# Shaping a nanobody against a clostridial glutaredoxin-like protein

The target is an uncharacterized glutaredoxin-like 8.6 kDa protein from the rubredoxin operon of Clostridium pasteurianum.

Target sequence: MIKIYSTPTCPWCKKTKEYLKSKNIDFVDVNVADDMKEREEMRSLSKQSGVPVINIDGNIIVGFNKAEIDKLIEK

The binder is a 126-residue nanobody, which starts as: QVQLVESGGGLVQAGGSLRLSCAASGRTSSIGAMGWYRQAPGKQRELVAAINDGGIIDYGDFVKGRFTISRGNAKNTVYLQMNSLSVEDTAVYYCAAARFWFPGEPLYDVEDMDYWGQGTQVTVSS

The target site spans T7 to W12, the region from V32 to R43, the loop from Q48 to P52, and V62 and G63. Numbering runs sequentially along each chain and follows no antibody scheme.

All structures and binding outcomes here come from computation, not measurement. Each mutant is built on and compared with the working design, the best binder so far, and every swap is in the binder.

## The binder's CDR loops

Q: The starting design has no reliable pose, so its contacts are unknown. Do F100->I and W101->Y in CDR3 tend to improve or spoil predicted binding?

A: They tend to spoil it. The mutant cannot be placed reliably either, so contacts offer no explanation.

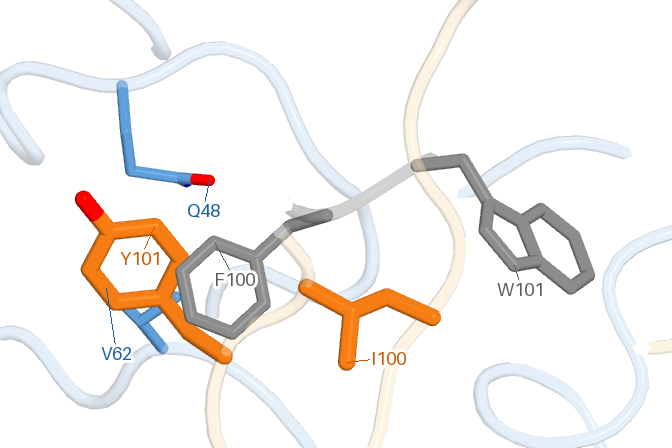
W101->Y and F100->I near target Q48 and V62, with the old binder laid onto the new pose, old side chains gray, new ones orange and target residues blue. These views use one predicted model apiece and draw its polar contacts as dashes; a bond that most other predictions lack is treated as absent in the text.

Q: Do G54->D in CDR2 and W101->Y and P103->A in CDR3 do anything to predicted binding?

A: Yes, they weaken it. The pose remains uncertain, and the effects of the swaps cannot be separated.

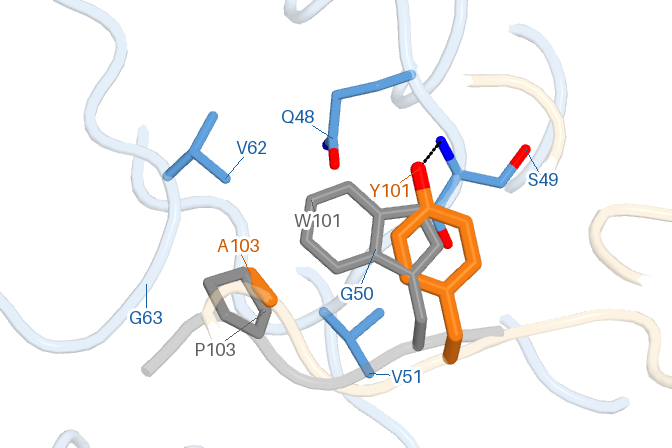
W101->Y and P103->A with target Q48 to V51, V62 and G63.

Q: Does D53->F in CDR2, paired with W101->Y, leave modelled binding better or worse?

A: Worse. An acid gives way to an aromatic ring at 53, but there is no dependable pose to show what either touches.

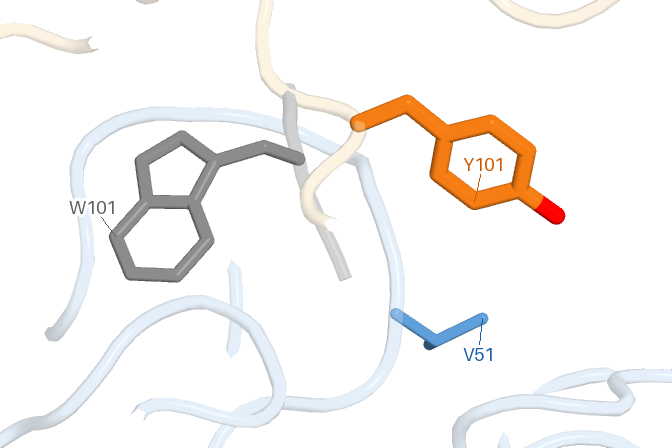
W101->Y beside target V51, with the old binder laid onto the new pose.

Q: Can you tell me whether R27->Q in CDR1, with D53->K and W101->Y, improves or worsens computed binding?

A: It worsens it, again without a settled pose. Every mutant so far contains Y101, but always with other swaps, so the blame cannot be assigned.

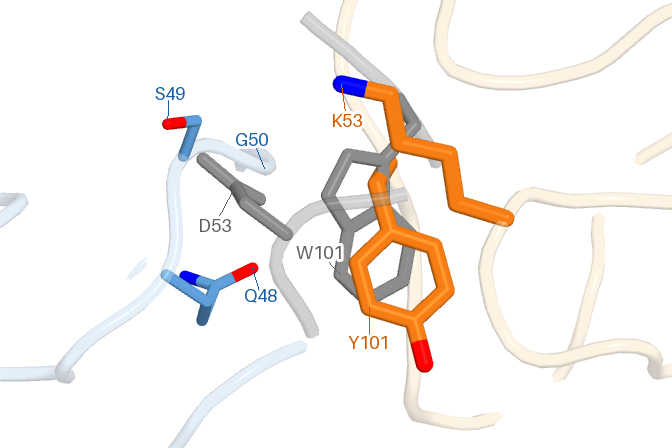
W101->Y and D53->K near target Q48, S49 and G50.

## CDR3 and the CDR1 edge

Q: Is L107->I, which moves a side-chain branch in CDR3, predicted to strengthen or weaken binding?

A: Neither; predicted binding stays about the same. The pose is still unresolved, and the starting sequence remains the working design.

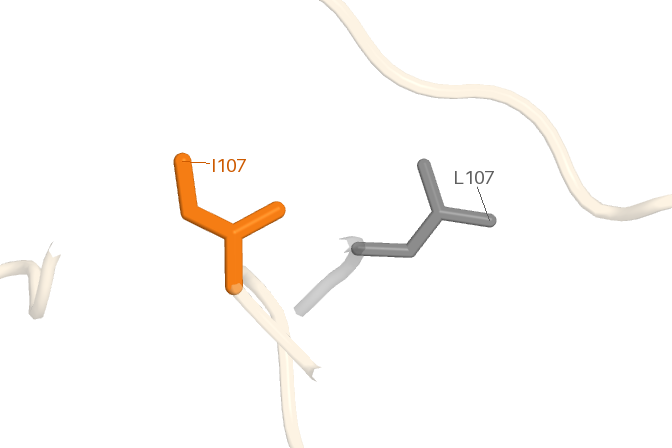
L107->I, with no target residue close enough to be drawn.

Q: Could you let me know whether P103->V and D112->S, at CDR3 positions with no known contacts, tend to improve or spoil predicted binding?

A: They improve it greatly, and this mutant becomes the working design. A credible pose appears, with V103 against target G50, V51, V62 and G63 and its backbone hydrogen-bonded to that of V51. Binder S112 makes no lasting contact.

Valine has the backbone NH that proline lacks and favors an extended chain, which may help CDR3 pair with the target loop. Alanine also supplies that NH, yet the earlier mutant containing it fares poorly, so nonpolar bulk may matter too. Neither swap is tested alone, and losing the charge at 112 could contribute.

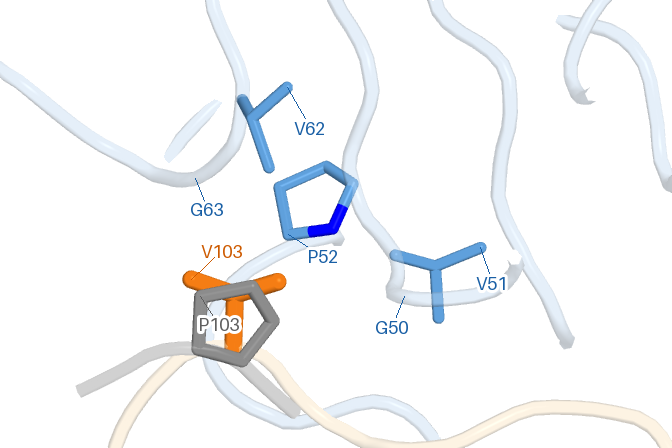
P103->V among target G50, V51, P52, V62 and G63.

Q: Binder F100 now rests on target T7, V32, A33, R39 and M42. Binder W101 lies on target S49 and G50, with backbone hydrogen bonds to S49 and V51, while binder F102 covers target T9, C10, P11 and V51. Do F100->I, W101->Y and F102->Y change predicted binding at all?

A: Not really, and they are not kept. I100 touches target V32, R39 and V51. Y101 adds hydrogen bonds to target Q48 and S49, and Y102 bonds to target T9 but leaves V51. Binder S30 and R99 gain backbone bonds to target R43, while binder D53 loses its packing against target S49. Extra hydrogen bonds need not help, perhaps because polar groups must give up water to form them.

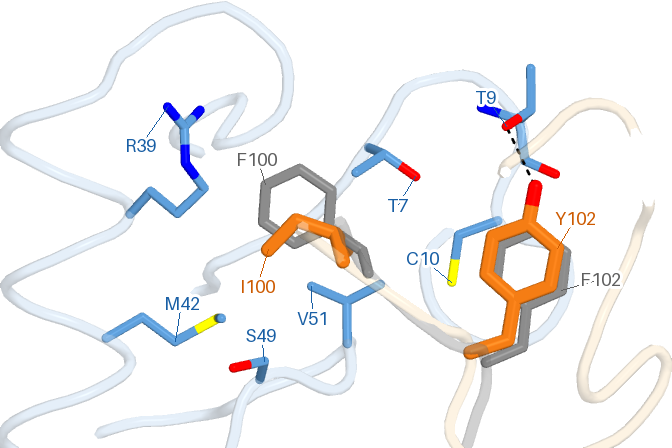
F100->I and F102->Y with target T7, T9, C10, R39, M42, S49 and V51.

Q: R27 in CDR1 only grazes target M36. Does R27->Q leave modelled binding better or worse?

A: Neither; it looks about equal, and R27 stays. Q27 has no steady partner, and binder F102 loses its contact with target T9. Position 27 seems too peripheral to matter much.

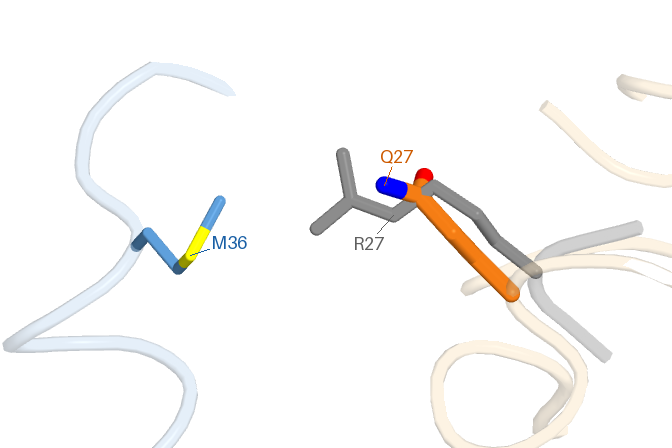
R27->Q beside target M36.

## Around the target's Q48 to V51 loop

Q: Binder G54 brushes target Q48, F102 covers target T9 to P11 and V51, and V103 meets target G50, V51, V62 and G63. Do G54->D, F102->Y and V103->A improve or worsen expected binding?

A: They worsen it. D54 lies against target Q48 and Y102 hydrogen-bonds to target T9. A103 keeps the backbone bond but packs only against target V62, and binder R27 comes close to the like-charged target R39. Lost packing at 103 is a plausible cause, though it is not isolated.

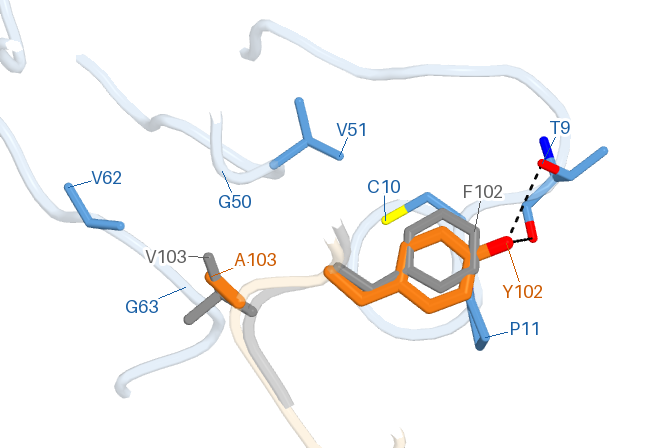
F102->Y and V103->A with target T9 to P11, G50, V51, V62 and G63.

Q: Binder F100 occupies the patch around target V32 and R39, and W101 lies along target S49 and G50. Is the F100->I, W101->D mutant predicted to bind more strongly or more weakly?

A: It is predicted to bind more weakly. I100 contacts target T7, V32, R39 and V51. D101 keeps the backbone bond to target V51 and adds a bond to G50, but loses the ring's packing and the backbone bond to S49. New hydrogen bonds elsewhere, to target Q48 and R43, do not compensate. Glycine leaves the target backbone exposed here, and a flat ring probably covers it better than a small acid.

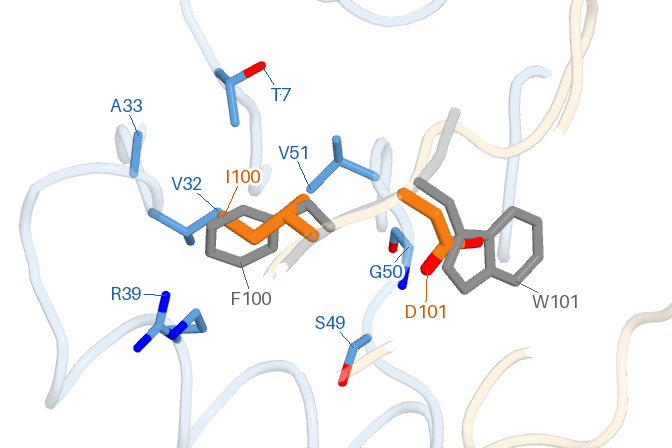
F100->I and W101->D with target T7, V32, A33, R39 and S49 to V51.

Q: With binder G54 just reaching target Q48, and F100 and W101 placed as before, do G54->N, F100->I and W101->Y do anything to predicted binding?

A: Yes, they strengthen it, and all three enter the working design. N54 settles against target Q48, and I100 against target V32, R39 and V51. Y101 retains the backbone pairing and adds hydrogen bonds to target Q48 and S49, although binder D53 stops packing against S49. The earlier neutral mutant with I100 and Y101 differs at both 54 and 102, so N54 may help but cannot take sole credit.

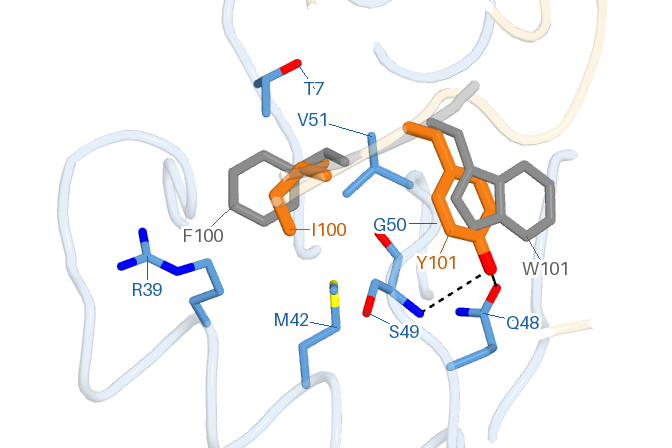
F100->I and W101->Y with target T7, R39, M42 and Q48 to V51.

Q: Binder Y101 lies on target S49 and G50 and hydrogen-bonds to Q48 and S49. Does the reversal Y101->W leave modelled binding better or worse?

A: Slightly better, so W101 returns to the working design. It keeps the packing and backbone pairing without tyrosine's extra bonds, and binder D53 again packs against target S49. Binder V103 loses touch with target V62, and binder E105 loses a backbone bond to target W12. The broader ring, or the restored fit of D53, may narrowly outweigh these losses.

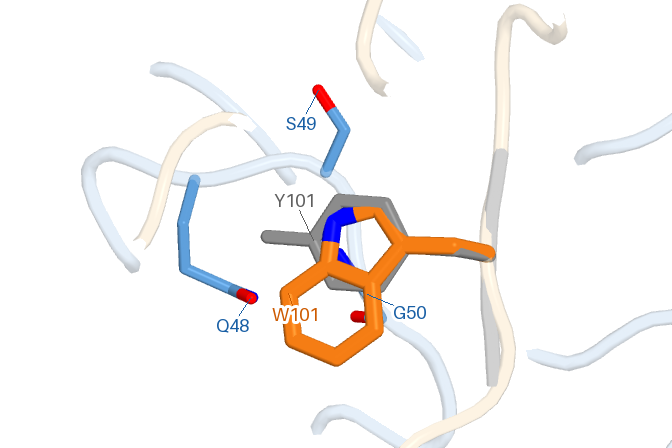
Y101->W beside target Q48, S49 and G50.

## CDR1 and the base of CDR3

Q: Binder S29 skims target R43. Binder R99 leans on target R39, despite their like charges, and makes a backbone hydrogen bond to R43. Can you tell me whether S29->Y with R99->S improves or worsens computed binding?

A: It worsens it. Y29 finds no stable contact, while S99 keeps the packing and backbone bond without the close positive charges. The contacts do not explain the decline.

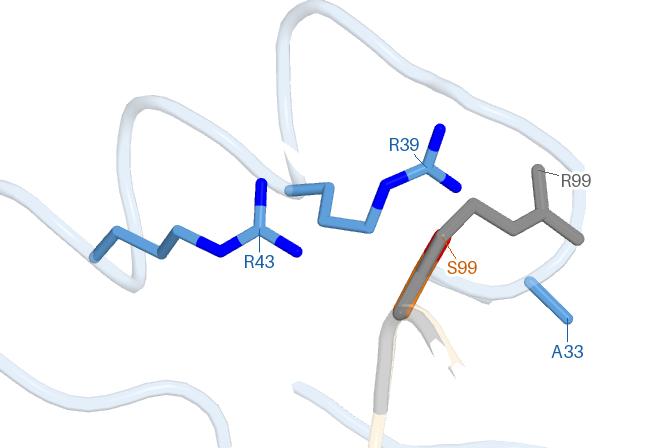
R99->S with target A33, R39 and R43.

Q: G32 in CDR1 lightly touches target S49, on the loop that binder W101 pairs with. Are G32->D and W101->Q predicted to strengthen or weaken binding?

A: They are predicted to weaken it greatly, and the binder no longer has a reliable pose. Removing the ring at 101 may be costly, as the aspartate mutant also suggests. A charged side chain in place of glycine could equally crowd the binder's loops.

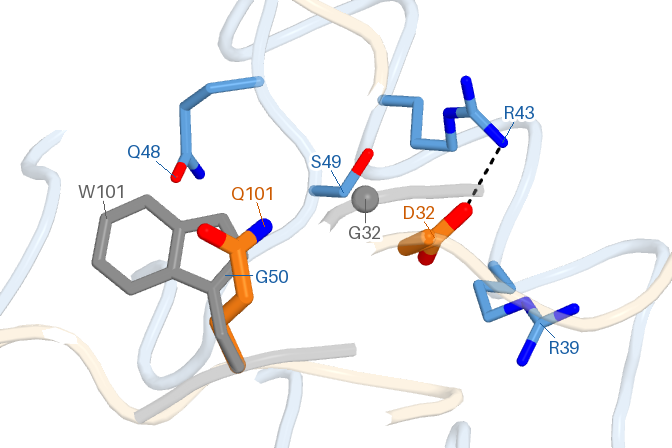
W101->Q and G32->D with target R39, R43 and Q48 to G50.

Q: Binder R99 still contacts target R39 and R43. Does R99->S alone tend to improve or spoil predicted binding?

A: It tends to spoil it, so R99 stays. Serine retains both contacts and removes the apparent repulsion, leaving no visible cause. Arginine's long side chain may support the shape of CDR3, and a like-charge pair is evidently not always worth removing.

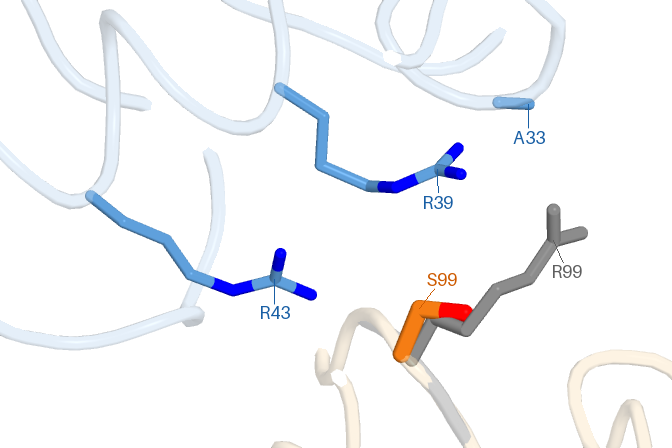
R99->S beside target A33, R39 and R43.

## The middle of CDR3

Q: Binder W101 lies on target S49 and G50, and F102 on target T9, C10, P11 and V51. Do W101->Y and F102->Y affect expected binding at all?

A: Yes, they weaken it slightly. The tyrosines add hydrogen bonds to target Q48, S49 and T9, but Y102 leaves target V51 and binder D53 loses packing against target S49. Y101 alone already carries a slight cost, so the hydroxyl at 102 probably changes little.

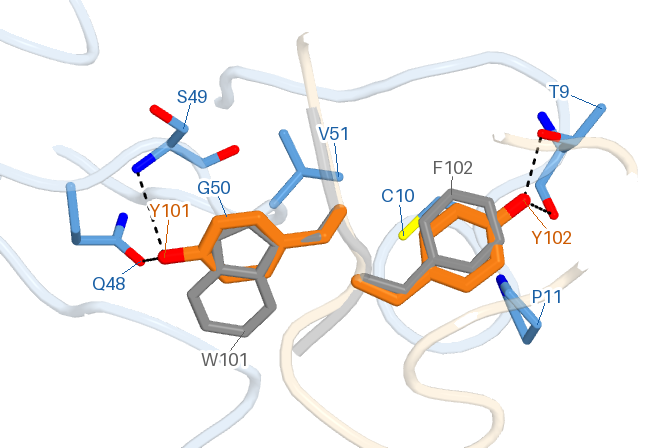
F102->Y and W101->Y with target T9 to P11 and Q48 to V51.

Q: Binder I100 sits against target V32, R39 and V51, with W101 on target S49 and G50. Do I100->F and W101->Y leave modelled binding better or worse?

A: Far worse. F100 reaches target T7, V32, A33, R39 and M42 but not V51, and Y101 lacks the backbone pairing with target S49. Binder D53, N54 and R99 lose packing against target S49, Q48 and R39, respectively.

This mutant differs only at 100 from the previous working design, which trails the present one just slightly, so most of the loss points to phenylalanine. In this setting, its bulk may push neighboring residues out of place.

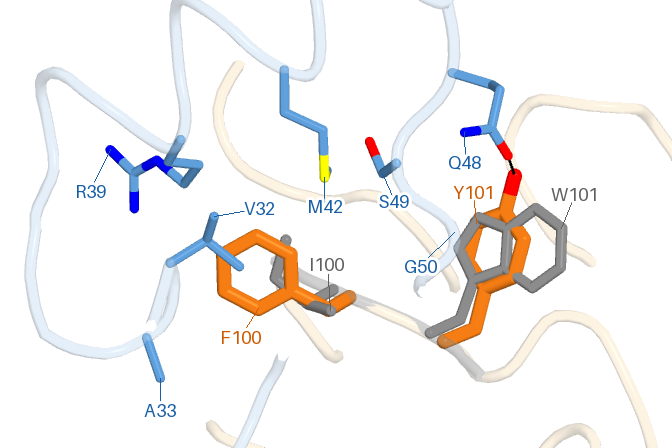
I100->F and W101->Y with target V32, A33, R39, M42 and Q48 to G50.

Q: Binder F102 covers target T9 to P11 and V51, and V103 touches target G50, V51 and G63. Do F102->Y and V103->I improve or worsen predicted binding?

A: They worsen it. Y102 trades contact with target V51 for a hydrogen bond to T9, while I103 keeps valine's contacts and adds target V62. Since Y102 seems nearly neutral elsewhere, isoleucine may be too large here, though it is not tested alone.

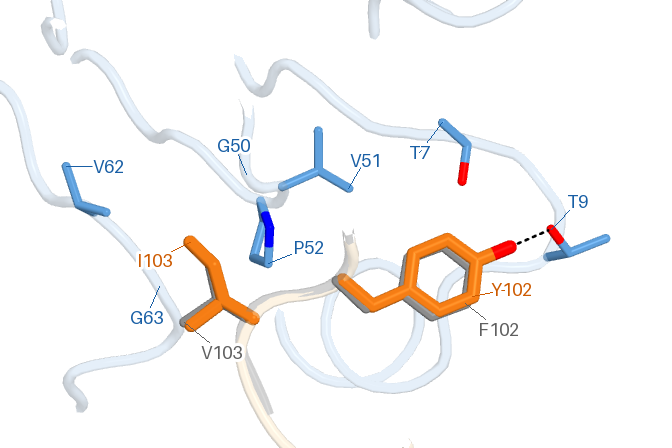
V103->I and F102->Y with target T7, T9, G50 to P52, V62 and G63.

## The whole interface

The best design carries G54->N, F100->I, P103->V and D112->S: QVQLVESGGGLVQAGGSLRLSCAASGRTSSIGAMGWYRQAPGKQRELVAAINDNGIIDYGDFVKGRFTISRGNAKNTVYLQMNSLSVEDTAVYYCAAARIWFVGEPLYDVESMDYWGQGTQVTVSS

It is predicted to bind far better than the start, with moderate confidence in the modelled interface.

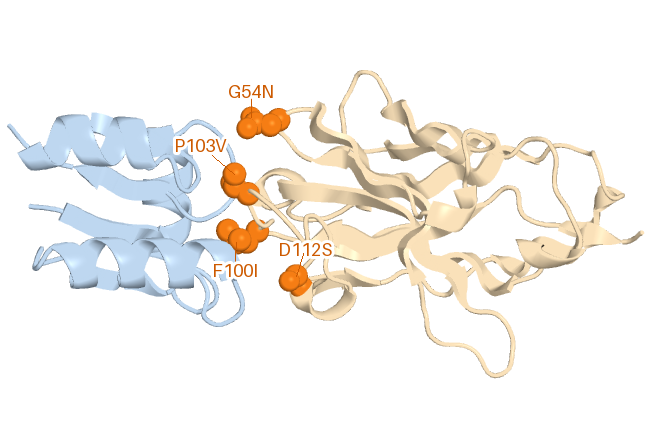
The whole final complex, with the target pale blue, the binder pale orange and side chains that differ from the start as orange spheres.

The predictions favor a CDR3 whose residues 101 and 103 pair backbone to backbone with the target's S49 to V51 loop, surrounded by well-sized nonpolar side chains. They prefer isoleucine at 100, against target V32, R39 and V51, and an aromatic ring at 101, with tryptophan slightly ahead of tyrosine. Phenylalanine suffices at 102, over target T9 to P11, and valine is the best-supported choice at 103. At the rim, the favored design places binder D53 and N54 by target Q48, and keeps binder R99 against target R39.

The predictions argue against serine at 99 and a return to phenylalanine at 100. Less certainly, because the swaps come in groups, they disfavor aspartate or glutamine at 101, proline, alanine or isoleucine at 103, and aspartate at binder position 32. Overall, they favor close fit and intact backbone pairing over additional side-chain hydrogen bonds.